# Designing a minibinder against a YbaK/EbsC family protein

The target was a YbaK/EbsC family protein from an unclassified Micromonospora, possibly a single domain of it.

Target sequence: MTHSRDAVPTPMRILDRAGATYAVATHRAIRTSDDVAALLDFPVTRSVKTLAFQGPPDTVVLAVLPGPARLDYRGLAEAVGTSRSRLRPADPAVLDALDMEPGGASPLTDADGVITVFDVAVAGMGPVYCGSGRNDRTLQVDGRDLLRLARNPREAPITRAAD

Starting binder, 87 residues: MSFYYYDDFEDLPDDQAIEGYELLIKYYQKEVEKLEELIEELRSSKNKDPEAIELLENAEKTKREYENLIIELKYAKKLVEERKRRQ

This is the structural model for those sequences.
């Protein structure tokens, strides 16, 4: 399913309804590992990334962690109460159902059947850059507001040391 | 950036990373097919309106970007497969 260019992305609708403060940066589509910080003129240390997974039964898991951090996959599986083998990368069709493009995954959704796991660091980061659902727009939102407004939020240590 | 792109799969176990790359490759291959259909439709109409010309140019540009991304995803997947074989 292709999203309308004019439709307001779901994360922004959630923020608007809550009266939350946020900013939007519009940019060319981010689809590769090319230097994203140069494109958005902000340090990667002020960003969070959202990784999407599927787990049993019919559960979507959104893992939200600081941009430079490395995912602790075992920690994530433990946080959602499943095994590592049952936790798998989300099919892009699942992201599309959440109103998200692969390059624009967001911590914010109003969909049922989603568990959103924040690394313990995120709520204390202050304003962070995060996905909007679209690969050509990035939101800046206080980490505490992301946690407050997320669907079925959990906090857990889901980052690991770099190798 | 909170983006679901191929660099983030390298933090997953090898099997899950490979699966993630395969899912994204299939997704972008389907997007290229949709763009090829749109491009064919726009070219065969021979519509010279500035809006139609711009739409065709944007579709062609996006298709090239997705084709390049598929190449990058395949390379990233290959690196994980080679790493897995050495273990």

The target site combined hydrophobic residues, including I30, V36, L51, F53, Y73 and P89, with basic ones such as R31, K49, R70, R88 and R160. Binding was never measured, and all structures and outcomes here were predicted computationally. Each mutant was compared with the parent, the best design up to that point. Substitutions always refer to the binder.

## 1. Y6F/P13D/L23Q/Y66D

Predicted binding after Y6F/P13D/L23Q/Y66D deteriorated sharply. In the parent, binder P13, L23 and Y66 lay against target Y73, D91 and R31, respectively. Making all three more polar may have spoiled that packing, but the mutant could not be placed reliably.

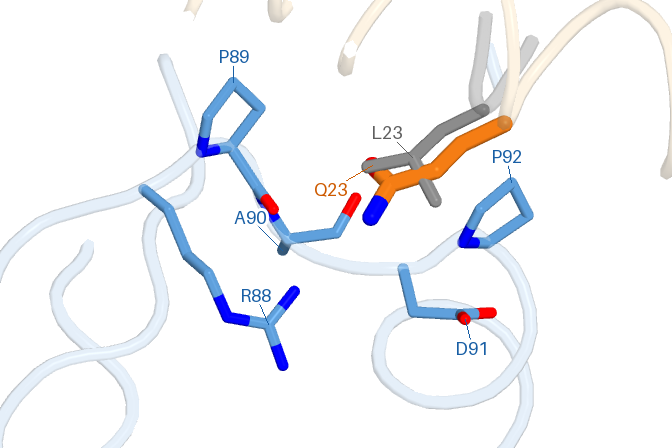
L23Q near target P89, D91 and P92, with the old side chain gray, the new one orange and target residues blue. Only one of the repeated predictions is pictured each time, with dashes for its possible hydrogen bonds; some don't hold up in repeat predictions, and the text doesn't count them.

## 2. D11Y/L12I/Y27F/E72A

D11Y/L12I/Y27F/E72A was examined next, and computed binding was greatly diminished. Binder Y11 hydrogen-bonded to target R70 but lacked the aspartate's salt bridges to R70 and R160. Binder I12 kept target Y73 but lost F53, while F27 packed as the tyrosine had. The lost charge pairing and poorer fit at 12 were plausible causes.

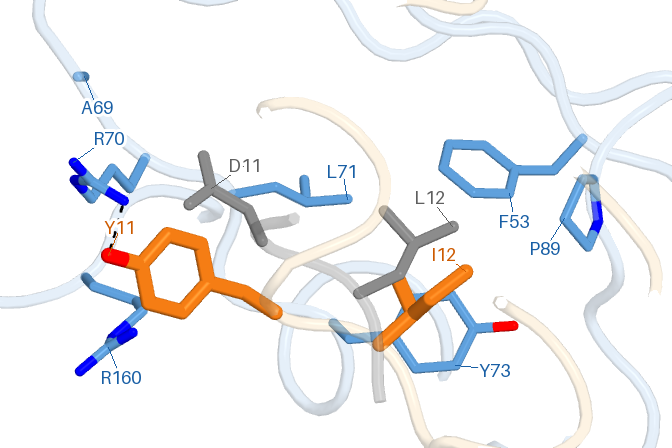
D11Y and L12I beside target F53, R70, Y73 and R160.

## 3. D7L/D11W/Y27I/L69R

Compared with the parent, D7L/D11W/Y27I/L69R showed a large loss of predicted affinity. Its placement was uncertain, but it removed the binder's hydrogen-bonding partner for target S33 and its charge partner for R70 and R160. It also put an arginine where binder L69 had touched target R31, risking repulsion.

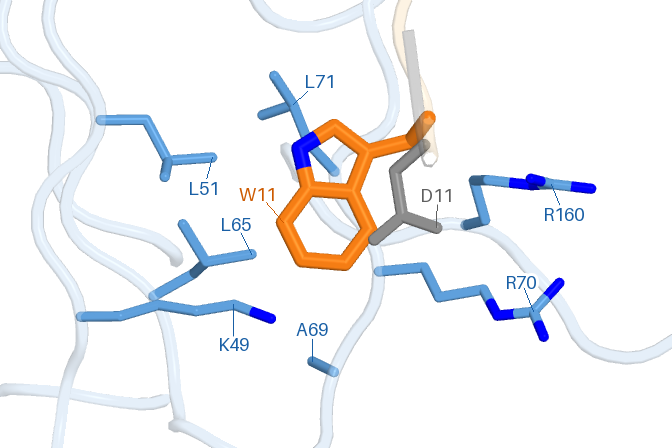
D11W near target K49, R70 and R160.

## 4. S2Y/Y4H/D11Q/L24W

The modelled grip of S2Y/Y4H/D11Q/L24W neither tightened nor loosened appreciably. Binder H4 moved to target S33 and V36, abandoning the tyrosine's backbone bonds to A52 and A90. Binder Q11 traded salt bridges for hydrogen bonds with target L71 and R160. New packing by binder Y2 on target V36 and F42, and by W24 on P92, L95 and P102, may have compensated.

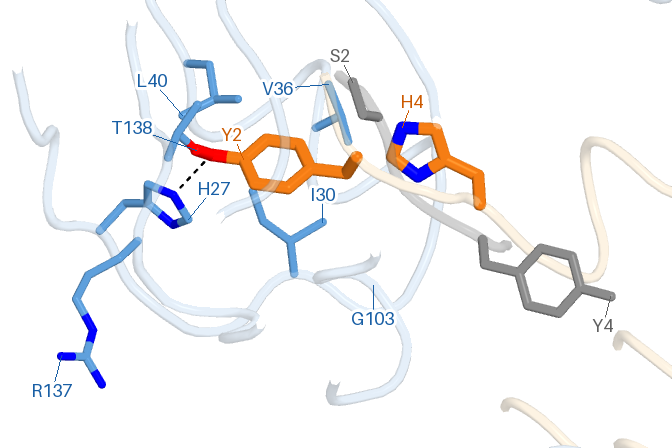
Y4H and S2Y near target I30, V36, L40 and T138.

## 5. Y5F/E19L/L24N

Y5F/E19L/L24N produced predicted binding equivalent to the parent's. Binder Y5 had only grazed the target, whereas F5, lacking the hydroxyl, settled against target I30, R31, T32, S33 and G103. Binder L19 still touched target R88 but lost the salt bridge, possibly cancelling the benefit.

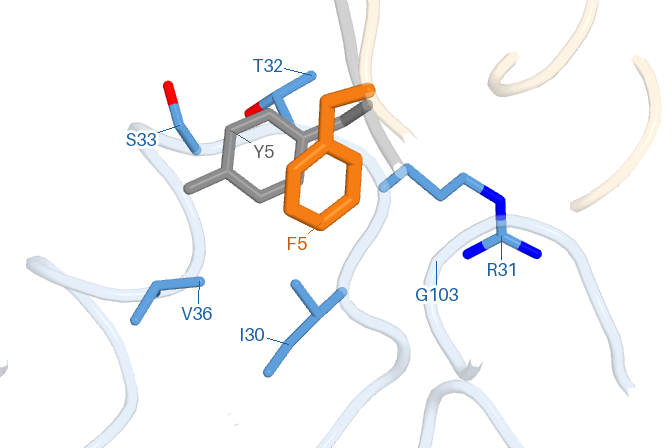
Y5F beside target I30 to S33, V36 and G103.

## 6. E10Q/D11Q/L69W/E72S

With E10Q/D11Q/L69W/E72S, computed binding came out about equal to the parent's. Binder Q11 again lost the salt bridges but bonded through its backbone to target R160, and W69 kept target R31 while losing T32. Binder E10 and E72 had been marginal contacts with little to give up.

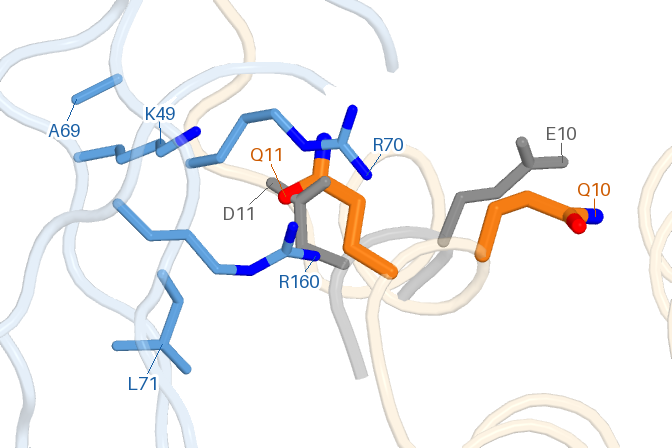
D11Q and E10Q near target R70, L71 and R160.

## 7. F3K/Y6L/L23T/E65D

Modelled binding after F3K/Y6L/L23T/E65D deteriorated severely, and no dependable complex emerged. Binder F3 had covered target I30, G103 and G104, a nonpolar patch probably ill suited to lysine. E65D also shortened the binder's reach toward its salt-bridge partner, target R31.

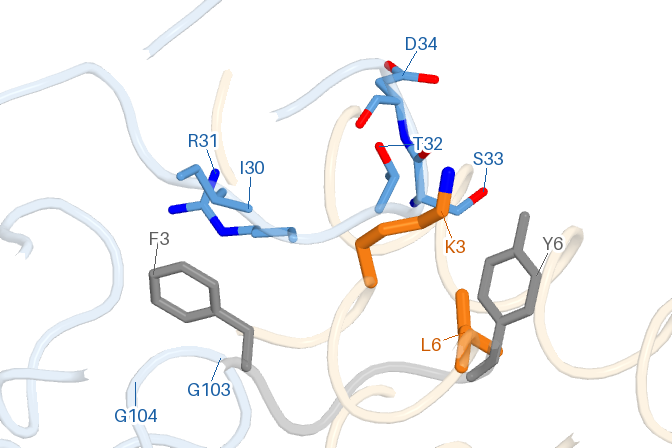
F3K and Y6L laid onto the parent's pose, near target I30, S33, G103 and G104.

## 8. D11I/Q16I/Y66L/E72S

D11I/Q16I/Y66L/E72S diminished predicted binding. Binder I11 touched target R70 without salt bridges, and I16 packed on target Y73, R88 and P89 without the glutamine's bond to the R84 backbone. The binder shifted, and its D8 left target L51. Nonpolar packing apparently did not repay the polar contacts lost.

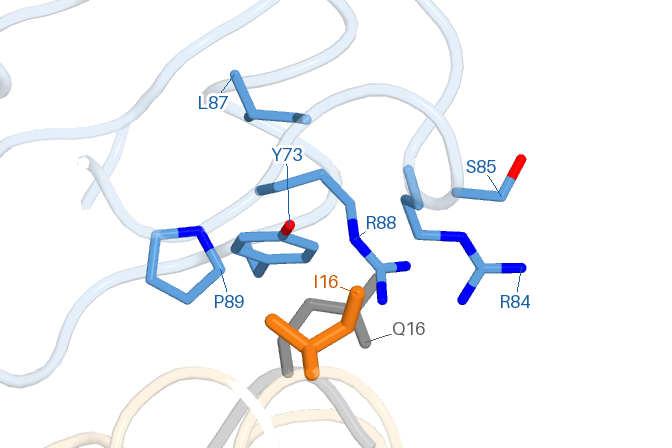
Q16I among target Y73, R84, R88 and P89.

## 9. D7M/D8S/Y27E/Y28W

Relative to the parent, D7M/D8S/Y27E/Y28W showed a steep loss of computed affinity. Its position on the target was unresolved. Binder D7 had bonded to target S33, D8 had paired with K49, and Y27 had rested on P92 and P102. Proline rings favor aromatic partners, so glutamate was probably a poor substitute.

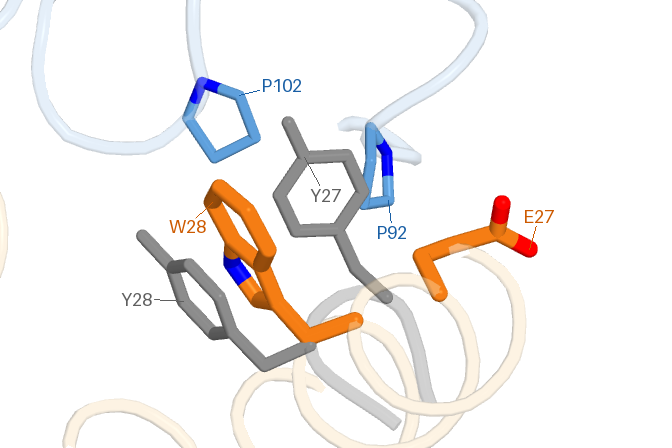
Y27E and Y28W near target P92 and P102.

## 10. D7L/E10Q/L12I/Y27S

The predicted grip of D7L/E10Q/L12I/Y27S loosened greatly, with no trustworthy binding mode. Leucine could not hydrogen-bond to target S33, serine offered little cover for target P92 and P102, and isoleucine reshaped the side chain facing target F53 and Y73. Any of these could have contributed.

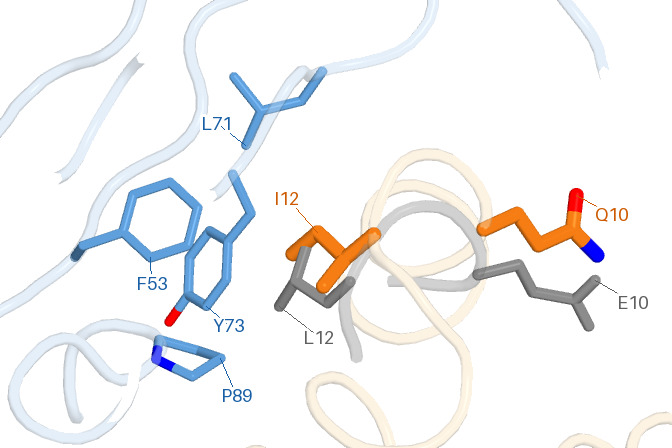
L12I and E10Q near target F53, Y73 and P89.

## 11. Y5F/D7E/Q16K/Y66N

Y5F/D7E/Q16K/Y66N produced tighter predicted binding and became the parent. Binder F5 packed along target I30 to S33 and V36, while E7 preserved the S33 hydrogen bond. Binder K16 exchanged the bond to the target R84 backbone for bonds at S85 and L87, plausibly because lysine's amine suits backbone carbonyls. Binder N66 hydrogen-bonded to target R31, where tyrosine had only packed. No single substitution could be credited.

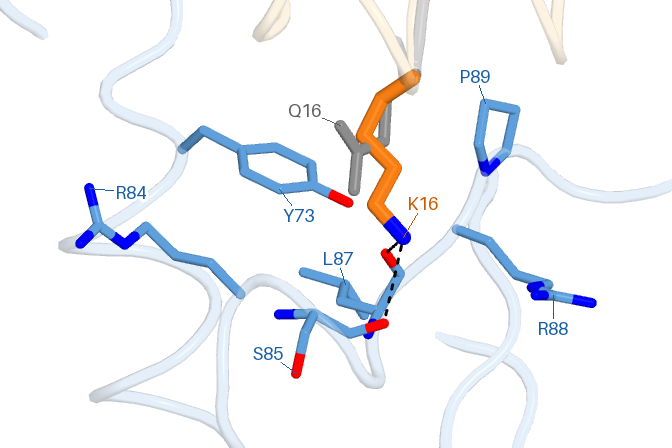
Q16K beside target Y73, R84, S85, L87 and P89.

## 12. F3Y/E31Q/T62D

With F3Y/E31Q/T62D, modelled binding came out stronger, and this mutant became the parent. Binder F3 had by then been resting on target L51. Its replacement packed on target I30, V36, G103 and G104 and hydrogen-bonded to T138. Binder D62 turned a glancing contact with target R31 into a salt bridge. Either could have helped, whereas binder position 31 made no lasting contact.

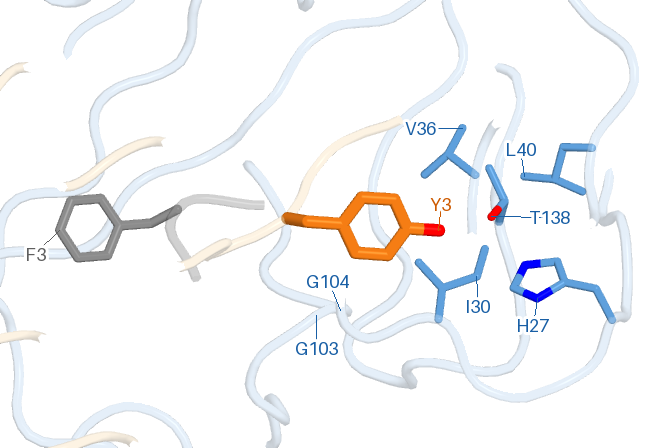
F3Y near target I30, V36, G103 and T138, with the old binder laid onto the new pose.

## 13. F5W/D8Q/D11E/E19D

Computed binding after F5W/D8Q/D11E/E19D deteriorated markedly. Binder W5 left the target patch around I30 for P102 and G103, perhaps being too bulky. Binder Q8 lost the salt bridge to target K49, which E11 took over at the expense of its R70 and R160 bridges. The shorter binder D19 no longer reached target R88.

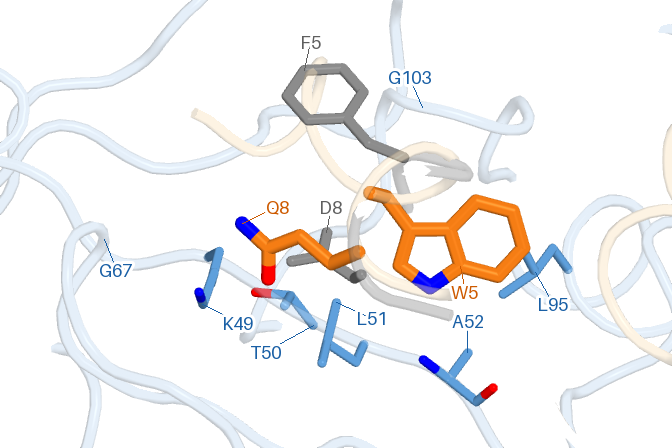
F5W and D8Q near target K49, L51 and G103.

## 14. E7R/D8H/K16M/L23W

E7R/D8H/K16M/L23W greatly diminished predicted binding. Binder R7 lost target S33, H8 lost target K49, and M16 packed without bonding to the target backbone at S85 and L87. Binder W23 spread across target P89 to P92, but the binder shifted, and the extra packing seemingly could not replace the polar contacts.

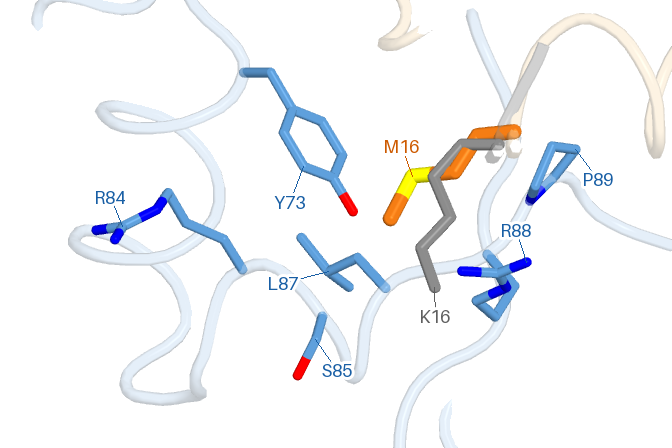
K16M among target Y73, S85, L87, R88 and P89.

## 15. M1F/E7S/D11W

Against the parent, M1F/E7S/D11W showed a loss of modelled affinity. Flexible binder M1 had nestled among target V36, L40, F42 and T138, whereas the stiffer F1 merely brushed S47. Binder S7 lost the bond to target S33, and W11 touched target R70 without salt bridges. All three losses may have mattered.

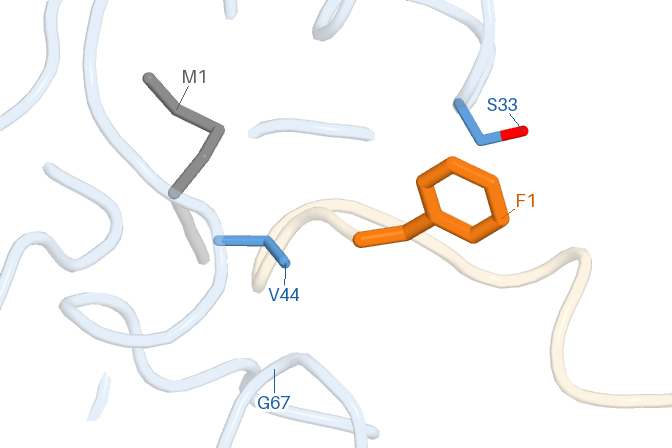
M1F with target S33, V44 and G67, the old binder laid onto the new pose.

## 16. Y4W/Y6I/L23H/K61R

The computed grip of Y4W/Y6I/L23H/K61R tightened, and it became the parent. Binder Y4 had packed on target L51 and L95 and bonded to the A90 backbone. The larger W4 spanned target L51, F53 and P89 and bonded to the A52 backbone, while binder Y3 took over A90. Binder H23 added a bond to the target P89 backbone, although K16 lost its bond to L87. Binder I6 stayed clear of the target and R61 remained near the like-charged target R28, so positions 4 and 23 were the likelier contributors.

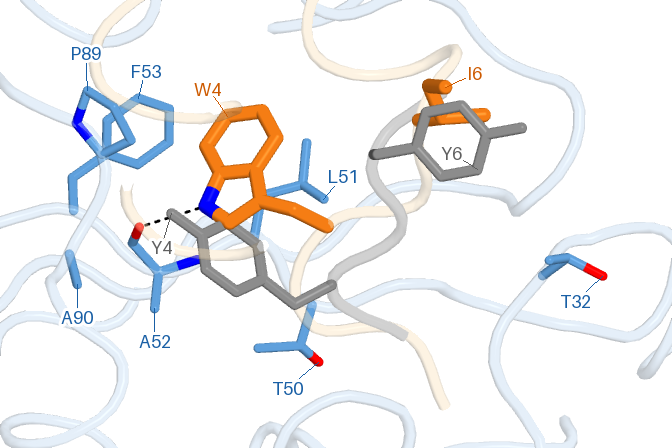
Y4W and Y6I near target T32, L51, A52, F53 and P89.

## 17. S2Q/Y3F/L12Y/D62W

S2Q/Y3F/L12Y/D62W produced far looser predicted binding and could not be positioned with confidence. Phenylalanine lacked the hydroxyl with which binder Y3 presumably bonded to the target A90 backbone, and D62W removed a salt bridge to target R31. Binder Y12 may also have crowded target F53, Y73 and P89.

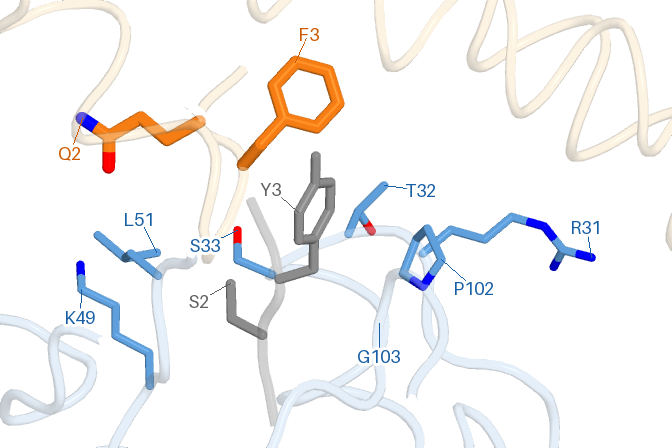
Y3F and S2Q laid onto the parent's pose, near target K49, L51 and P102.

## 18. F5W/D8H/E65R

With F5W/D8H/E65R, modelled binding came out much weaker than for the parent. Binder W5 only skimmed target I30, H8 lost the salt bridge to target K49, and R65 faced target R31 with a like charge. The binder shifted, and its Y3 left target A52 and A90.

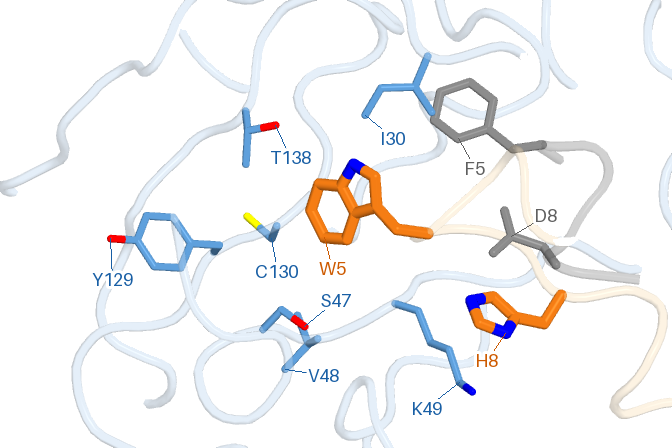
F5W and D8H with target I30, K49 and Y129, the old binder laid onto the new pose.

## The final design

Mutant 16 was the best overall, combining Y5F/D7E/Q16K/Y66N, F3Y/E31Q/T62D and Y4W/Y6I/L23H/K61R. It was predicted to bind far better than the starting design, with a confidently modelled interface.

Final sequence: MSYWFIEDFEDLPDDKAIEGYEHLIKYYQKQVEKLEELIEELRSSKNKDPEAIELLENAERDKRENENLIIELKYAKKLVEERKRRQ

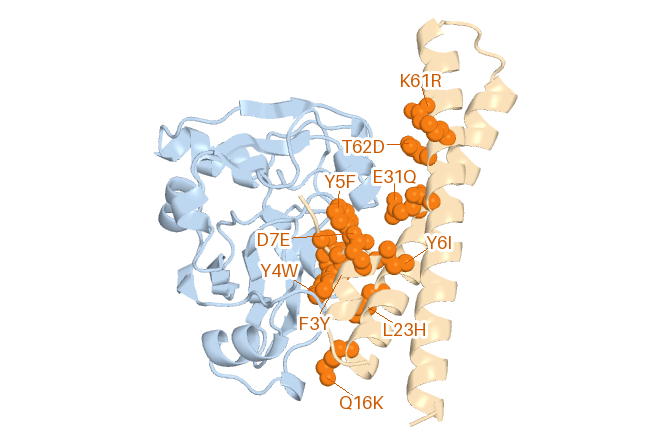
The final complex, with the target pale blue, the binder pale orange and side chains changed from the start as orange spheres.

## What the predictions favor

Because substitutions came in groups, these preferences were inferred. The predictions favored a hydrophobic binder N-terminus: M1 against target V36, L40 and F42, Y3 and W4 packing while bonding to the A90 and A52 backbones, and F5 along I30 to S33. Binder L12 suited target F53 and Y73, and Y27 suited P92 and P102.

Around these, the predictions favored acids facing the target's basic residues: binder D8 for K49, D11 for R70 and R160, E19 for R88, and D62 and E65 for R31. Glutamine was tolerated at 11. Hydrogen-bonding side chains suited binder positions 7, 23 and 66, and lysine suited 16.

The changes to avoid were those recurring in mutants predicted to bind worse: tryptophan at 5, hydrophobic residues at 7 or 11, and any tested replacement of binder D8, L12 or Y27. New positive charge beside target R31 also looked unfavorable.